The target is an HPt domain-containing protein from Pantoea.

Target sequence: MMDRQFEDTMMALMVTTLTEDLAKMKRLSLPDDNIRIADLVHRMTGSLRIAHQTRLAQACLHFEAQCRHGTTKTAVPDVMYKALQQRLEHYLLRLRHAITLADVTEEND

Starting antibody Fv, with heavy (HC) and light (LC) chains each numbered sequentially: VH: EVQLVQSGPELKKPGASVKVSCKASGYTATFFLMNWVRQAPGQGLEWMGWILDGLDMTTYADDFKGRFVFSLDTSVSTAYLQISSLKAEDTAVYYCERLHGTNNWGQGTLVTVSS VL: DIQVTQSPSSLSASVGDRVTITCITSTDVKGKTNWYQQKPGKVPKLLISGTSSLAPGVPSRFSGSGSGTDFTLTISSLQPEDVATYYCLQLLGLLFTFGQGTKVEIK

The two are predicted to dock like this:
């Protein structure tokens, strides 16, 4: 009861936050915005860990480190940033779908 | 410096399969992207797609959806291109390219498909 | 996939000439083009990344520019070792597309 209501609230907050963060990501690009991208991804790593998305959080951690500490020889290509955006969009779609299924289940009860 | 070493040339009959390897050495970071590029004899470069470690993502150009499969074995820092149901038109040099930072190309693998 | 067209398909020029190769896309890619050089019998080599950034070890006579749908590789003074085929590589979304290539020869 309390755990379910808390989880639903956290899922809705995650959907809101991720939607806003993805909108910000679309306005930025590598290599020009590497620090701003790194800061944004850093915040998302923490949120993903709280949501138990360990693999995606680890990918974000590695991406952030490469953005902050890459040299011209190790710079992250923009296509990898776009790939990360798409993976996060897929996670967002899964969250929205999970909310919809929960609503249908409650309706049928 | 990263070096990409590909497997040797292959001679195959139509209908067979082939698996080209591309071993990365010198740098084994997680979260990297490997392009695959084809060049048929006397022709230009053709982007086939890429595989991205760390996100478990693979993308294929339209002409390469189906018979072409990219994979990665991170334990040995090796990317693979598998081509099934080989056709004569698959005869080409196949390159791996690591796009991460420094441009790095494998030496190419000639696959010849002949009846 | 986007359509990418290089012009010209081939050219012949004298040592010291300025050479210009263009790469035009069917859709505004908002961005960035890589340029590659492939000498006969060799693997391709990166010349320019991100439209205008010269790759390490590439001579300063090479330069890149462009935006929107039109991108240009310039060789300010053609040298004998520049005989090669040149390719642009465009990114749209998560997909790359090569131009068909431009063969450069010495007169």
């Amino acid at each position: 009861m309390m755990d379910r209501q808390f989880e639903d609230t956290m899922m809705a907050l995650m959907v809101t936050t991720l939607t806003e963060d993805l909108a910000k990501m679309k306005r930025l690009s590598l290599p020009d915005d590497n620090i701003r991208i790194a800061d944004l991804v850093h915040r998302m790593t923490g949120s993903l860990r709280i949501a138990h998305q360990t693999r995606l959080a680890q990918a974000c951690l590695h991406f952030e480190a490469q953005c902050r500490h890459g040299t011209t020889k190790t710079a992250v290509p923009d296509v990898m940033y776009k790939a990360l955006q798409q993976r996060l969009e897929h996670y967002l779609l899964r969250l929205r779908h999970a909310i919809t299924l929960a609503d249908v289940t409650e309706e049928n009860d | 410096e990263v070096q990409l070493v590909q497997s040797g040339p292959e001679l195959k009959k139509p209908g067979a399969s082939v698996k080209v390897s591309c071993k990365a050495s010198g740098y084994t970071a997680t979260f990297f992207l490997m392009n695959w590029v084809r060049q048929a004899p006397g022709q230009g470069l053709e982007w086939m797609g890429w595989i991205l470690d760390g996100l478990d993502m693979t993308t294929y150009a339209d002409d390469f959806k189906g018979r072409f499969v990219f994979s990665l074995d991170t334990s040995v820092s090796t990317a693979y291109l598998q081509i099934s149901s080989l056709k004569a038109e698959d005869t080409a040099v196949y390159y791996c390219e690591r796009l991460h930072g420094t441009n790095n190309w494998g030496q190419g693998t000639l696959v010849t498909v002949s009846s | 996939d986007i359509q990418v067209t290089q012009s010209p398909s081939s050219l012949s020029a004298s040592v010291g000439d300025r050479v210009t190769i263009t790469c035009i896309t069917s859709t505004d890619v908002k961005g960035k083009t890589n340029w590659y050089q492939q000498k006969p019998g060799k693997v391709p080599k990166l010349l320019i990344s991100g439209t205008s950034s010269l790759a390490p070890g590439v001579p300063s006579r090479f330069s890149g520019s462009g935006s929107g749908t039109d991108f240009t590789l310039t060789i300010s003074s053609l040298q004998p070792e520049d005989v090669a085929t040149y390719y642009c590589l465009q990114l749209l979304g998560l997909l790359f597309t090569f131009g068909q290539g431009t063969k450069v020869e010495i007169k």

All structures and binding effects described here are predicted by computation, not measured in a laboratory.

What does LC L94Q do to the starting design?

Prediction: It binds more weakly. The CDR-L3 leucine packs against K82, A83 and Q86 on a target helix, whereas glutamine keeps only a hydrogen bond to Q86. New contacts elsewhere, including an LC K32 salt bridge to target D78, apparently cannot replace that nonpolar cover. The starting design remains the current lead.

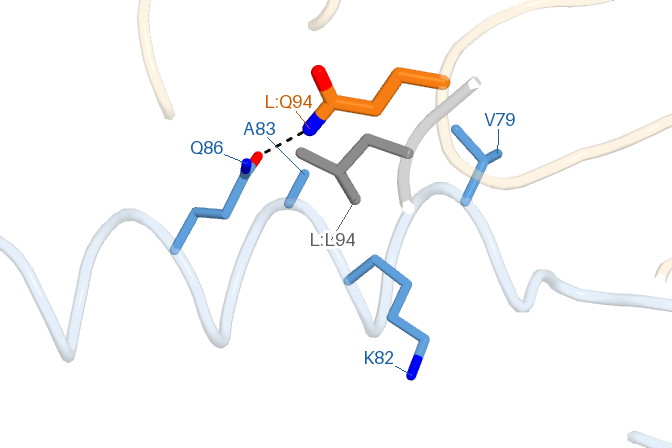
LC L94Q near target K82, A83 and Q86, with the old side chain gray, the new one orange and target residues blue. Dashes in these pictures mark polar contacts in a single prediction; some don't hold up in repeat predictions, and the text doesn't count them.

How do LC K30R and LC G93T fare together?

Prediction: The pair is advantageous. Neither lysine nor arginine at LC 30 holds a steady target contact, and LC 93 merely trades a glancing touch on target K82 for one on V79. HC L33 also loses its packing on V79. The contacts do not explain the gain, but both substitutions enter the current lead.

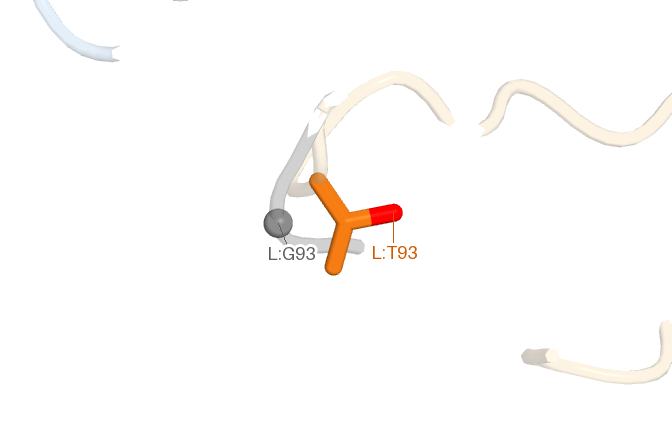
LC G93T, with no target residue close enough to be drawn.

What happens with HC F31V?

Prediction: The modelled interaction gets weaker. In CDR-H1, phenylalanine lies against target F63, Q66 and M80 and makes a backbone hydrogen bond to Q66. Valine packs only against H62, and is probably too short to replace the ring. Phenylalanine stays.

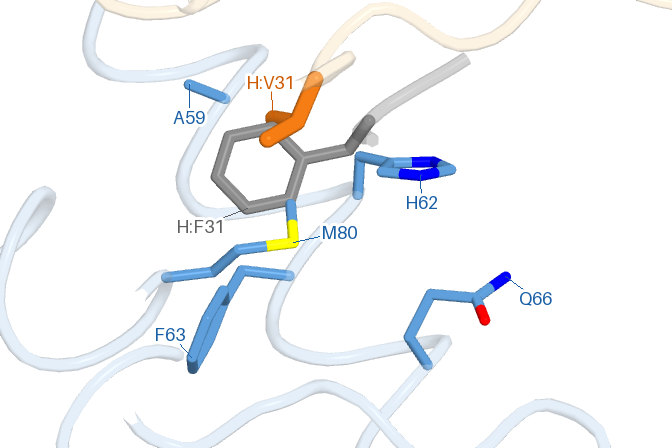
HC F31V among target H62, F63, Q66 and M80.

What about HC T102W with LC F96Y?

Prediction: This design is strongly damaging. HC T102 had packed against target loop residue K73, with a hydrogen bond between their backbones, while LC F96 rested on target V79. The variant cannot be placed reliably, so its contacts are unknown. Tryptophan's bulk or a hydroxyl beside the nonpolar valine could be responsible, and neither is kept.

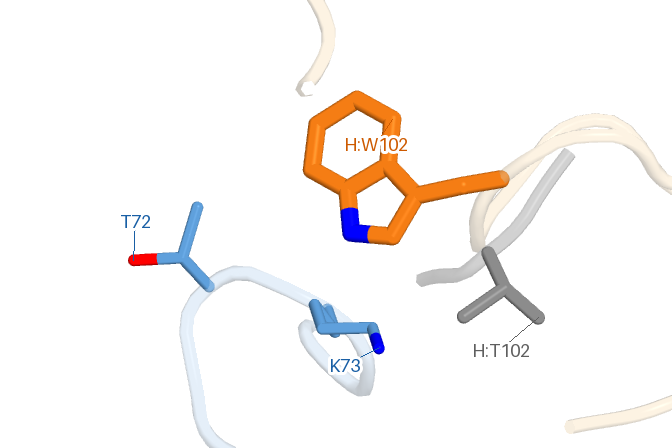
HC T102W near target T72 and K73, with the variant laid onto the earlier design's pose.

Does LC L91M make a difference?

Prediction: It is tolerated, with essentially no change. Leucine packs against target V79, which the more flexible methionine only grazes. Elsewhere, LC P56 gains packing on target K73, while LC R30 approaches the like-charged target K82. These changes may offset one another, and the current lead keeps leucine.

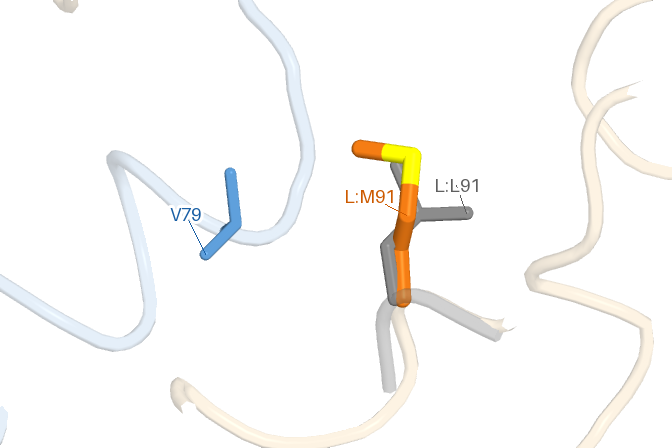
LC L91M beside target V79.

What comes of combining HC L33F and HC G101M?

Prediction: The complex is greatly destabilized. HC 33 moves from target M80 to V76 and V79. In CDR-H3, methionine packs on target T74, but glycine's backbone hydrogen bond to A75 disappears. The binder shifts, and HC F31 loses its contacts with target F63 and Q66. The added bulk may be hard to accommodate, and the pair is dropped.

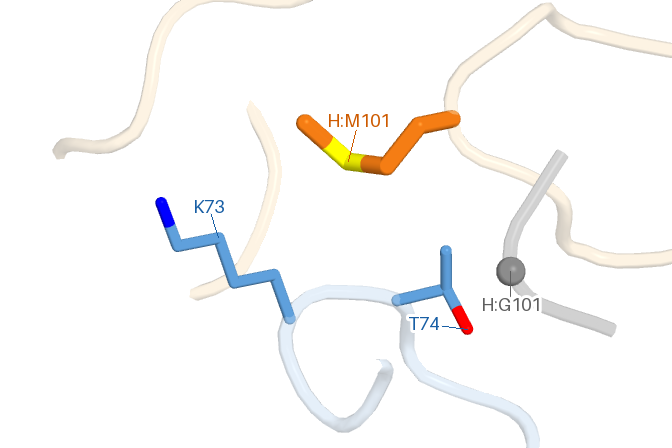
HC G101M near target K73 and T74, with the old binder laid onto the new pose.

And HC L33I with HC G101P?

Prediction: This design binds more tightly. Isoleucine preserves the packing on target M80, while proline exchanges the hydrogen bond to A75 for packing on V76. The binder shifts here too: HC F31 leaves target Q66 and gains A59, HC L55 reaches L56, and HC M57 reaches R87. Proline may steady the loop while adding a compact nonpolar surface, although its effect cannot be separated from isoleucine's. Both join the current lead.

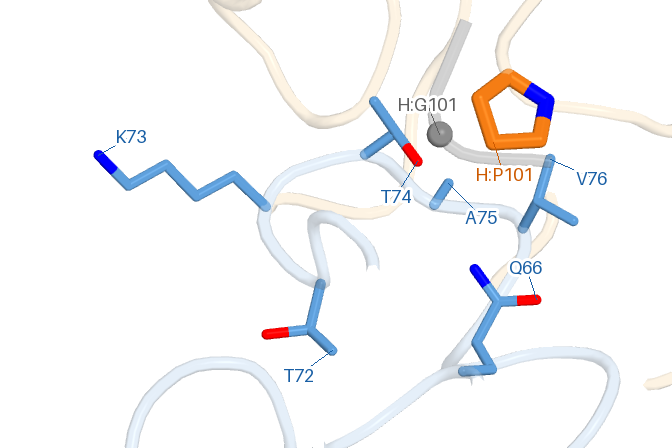
HC G101P beside target T74, A75 and V76.

What is the effect of LC K32N plus LC G50H?

Prediction: Binding weakens. LC K32 had hydrogen-bonded to the backbone of target L30 and packed against D78, while the shorter asparagine only brushes D78 and K82. LC G50 sat lightly against target K73, T74 and A75, and histidine finds no steady contact. The pose shifts, costing neighbouring LC S49 its hold on target T74 and A75, perhaps because histidine needs more room. The current lead stands.

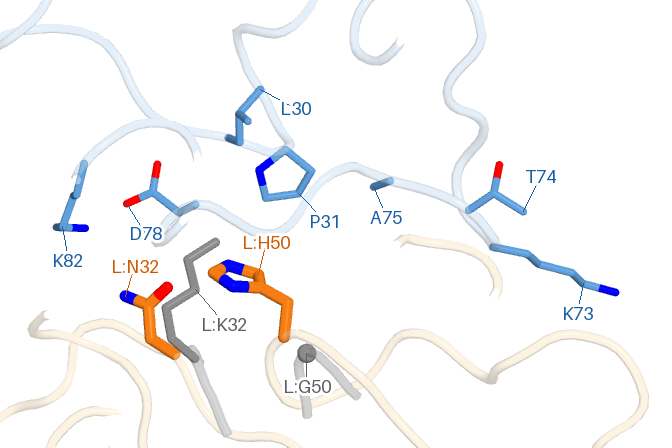
LC K32N and LC G50H with target L30, T74, A75 and D78.

How does HC F31Y perform?

Prediction: It stabilizes the complex. Phenylalanine had packed against target A59, H62, F63 and M80. Tyrosine keeps A59 and H62, gives up the other two and adds Q58. Meanwhile, HC D53 gains a salt bridge and a backbone hydrogen bond to target R55. The hydroxyl plausibly favors a more polar setting for the ring, helping CDR-H2 settle against that arginine. This design becomes the current lead.

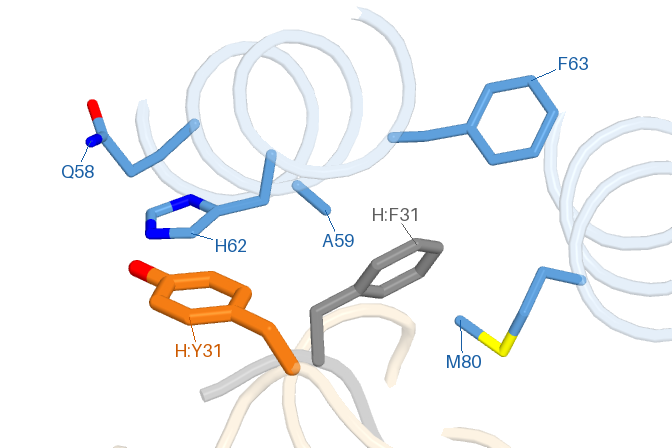
HC F31Y among target Q58, A59, H62, F63 and M80.

Where do HC G54S and LC L91S take the design?

Prediction: It binds much more weakly, and no reliable pose emerges. HC G54 had lightly touched target R55 and A59, and LC L91 had packed on A75 and V79. Serine might disturb a turn that needs glycine's flexibility, or leave the nonpolar patch under LC 91 uncovered. Neither substitution is carried forward.

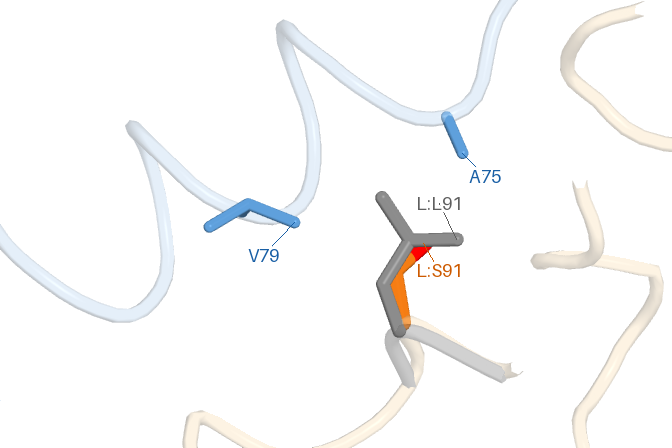
LC L91S near target A75 and V79, with the variant laid onto the earlier design's pose.

What follows from HC D53Y with LC F96H?

Prediction: The pair is severely damaging, and the binder's placement becomes uncertain. Tyrosine removes the charge that paired HC D53 with target R55, and histidine puts a more polar ring where LC F96 covered target V79. Either could plausibly hurt, so the blame cannot be divided. The current lead is unchanged.

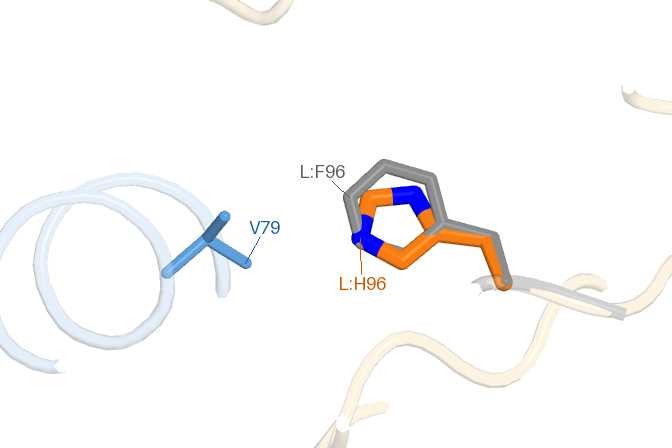
LC F96H near target V79, with the variant laid onto the earlier design's pose.

How does the complex respond to HC P101S and LC S49D?

Prediction: It is destabilized. Proline had packed on target T74 and V76, which serine only skims. At framework position LC 49, aspartate still touches target T74 but loses serine's hydrogen bond to the A75 backbone. HC D53 also releases target R55, suggesting that a looser fit at this loop is felt across the interface. Both substitutions are discarded.

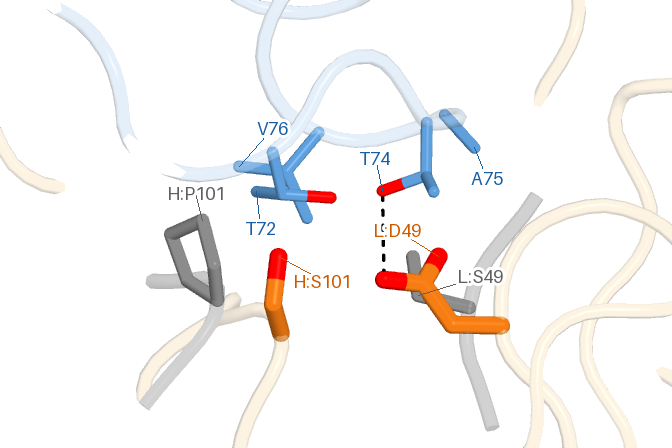
LC S49D and HC P101S around target T74, A75 and V76.

What do HC F32W and HC L52M change?

Prediction: Binding stays about the same. Tryptophan packs against target Q66, which phenylalanine only grazed, and methionine covers M80 as leucine did. HC L55 loses its contact with target A59. These positions seem to accept similar hydrophobic side chains, but the current lead is retained.

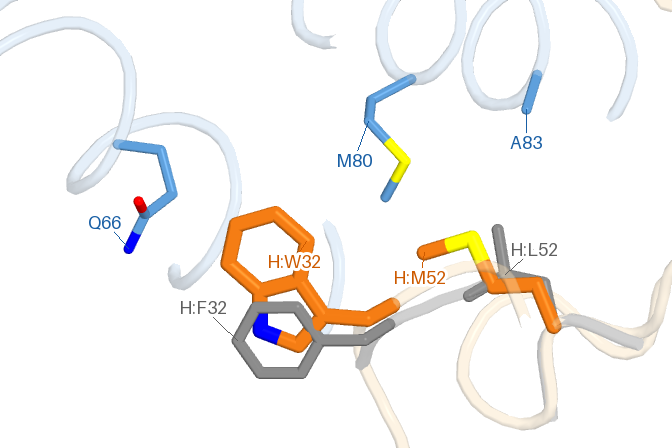
HC F32W and HC L52M near target Q66, M80 and A83.

What happens when HC Y31N accompanies LC L94M?

Prediction: The modelled interaction gets far weaker. Methionine preserves the LC 94 contacts with target K82, A83 and Q86. Asparagine packs on target A59 and hydrogen-bonds to its backbone, but abandons Q58 and H62. The bonds from HC D53 to target R55 and from HC L55 to R87 also vanish. Losing the ring is the likelier cause, as with valine earlier, though it is not isolated here. The pair is set aside.

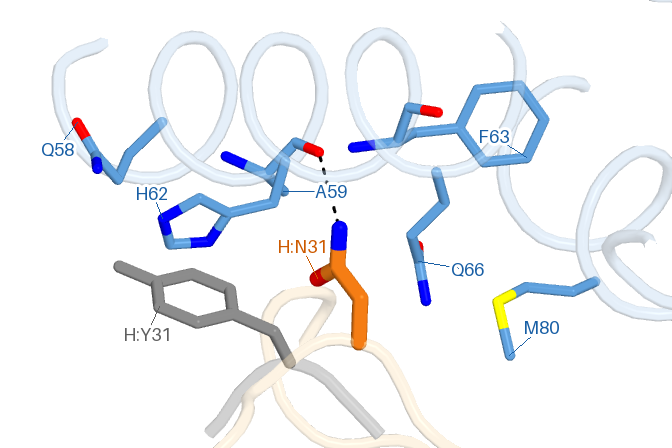
HC Y31N near target Q58, A59 and H62.

What does HC D56Y do?

Prediction: It strongly destabilizes the complex. This CDR-H2 aspartate forms a salt bridge with target R55. Tyrosine packs against the arginine instead, and HC D53 loses both of its bonds to R55 as well. The two aspartates appear to hold the arginine jointly, in a way a neutral ring cannot. Aspartate stays.

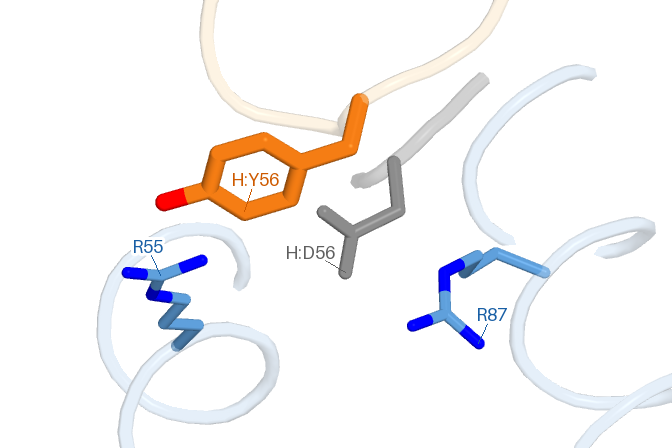
HC D56Y near target R55 and R87.

How do HC H100S and LC K32S compare with the current lead?

Prediction: They are tolerated, with no clear gain or loss. Histidine and serine at HC 100 both just brush target V76. LC S32 loses lysine's hydrogen bond to target L30 and its packing on D78, retaining only a light touch on A75. New contacts from LC R30 to target S29 and K82 may compensate, so the lysine seems dispensable in this setting. The current lead is kept.

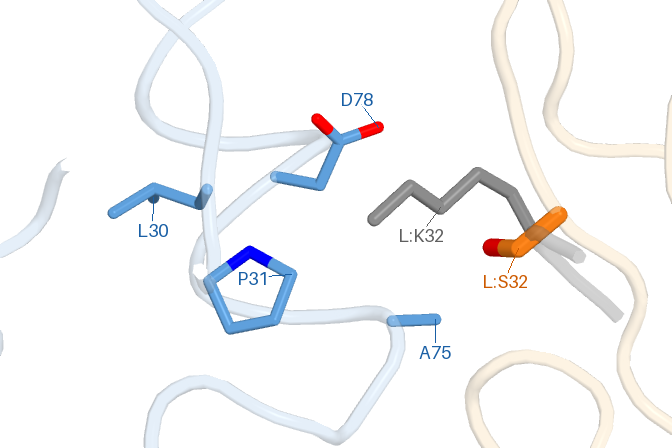
LC K32S with target L30, A75 and D78.

The best design overall carries HC F31Y, L33I and G101P with LC K30R and G93T. It is predicted to bind far more tightly than the starting design, with a confidently modelled interface.

Final sequence: VH: EVQLVQSGPELKKPGASVKVSCKASGYTATYFIMNWVRQAPGQGLEWMGWILDGLDMTTYADDFKGRFVFSLDTSVSTAYLQISSLKAEDTAVYYCERLHPTNNWGQGTLVTVSS VL: DIQVTQSPSSLSASVGDRVTITCITSTDVRGKTNWYQQKPGKVPKLLISGTSSLAPGVPSRFSGSGSGTDFTLTISSLQPEDVATYYCLQLLTLLFTFGQGTKVEIK

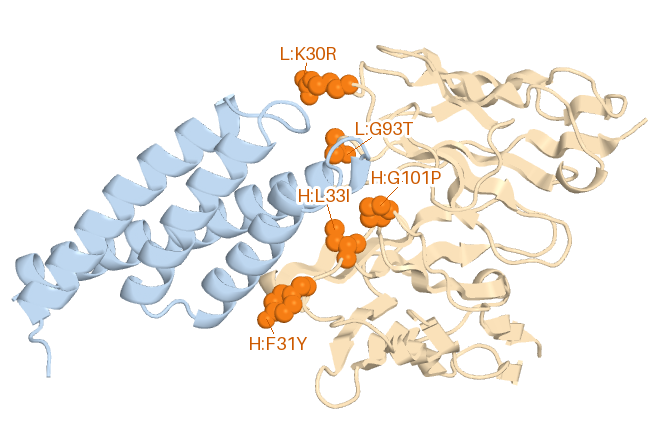
The final complex, with the target pale blue, the binder pale orange and side chains that differ from the start as orange spheres.

For this target, the predictions favor nonpolar cover of its helices alongside a charged anchor. Target R55 is best served by aspartates at HC 53 and 56, with the clearest evidence at 56. HC 31 favors an aromatic ring, preferably tyrosine, against target Q58, A59 and H62. Hydrophobic side chains suit HC 33 and 52 over target M80, LC 91 and 96 over V79, and HC 55, HC 57 and LC 94 around A83. Near target T74 to V76, the favored design uses compact residues: proline at HC 101 and serine at LC 49.

The predictions argue against shrinking HC 31, replacing the charge at HC 56 with a ring, or trading LC 94's packing for a hydrogen bond. More tentatively, since the evidence comes from paired substitutions, they also disfavor polar groups over target V79 and bulky side chains beside its K73 and T74 loop.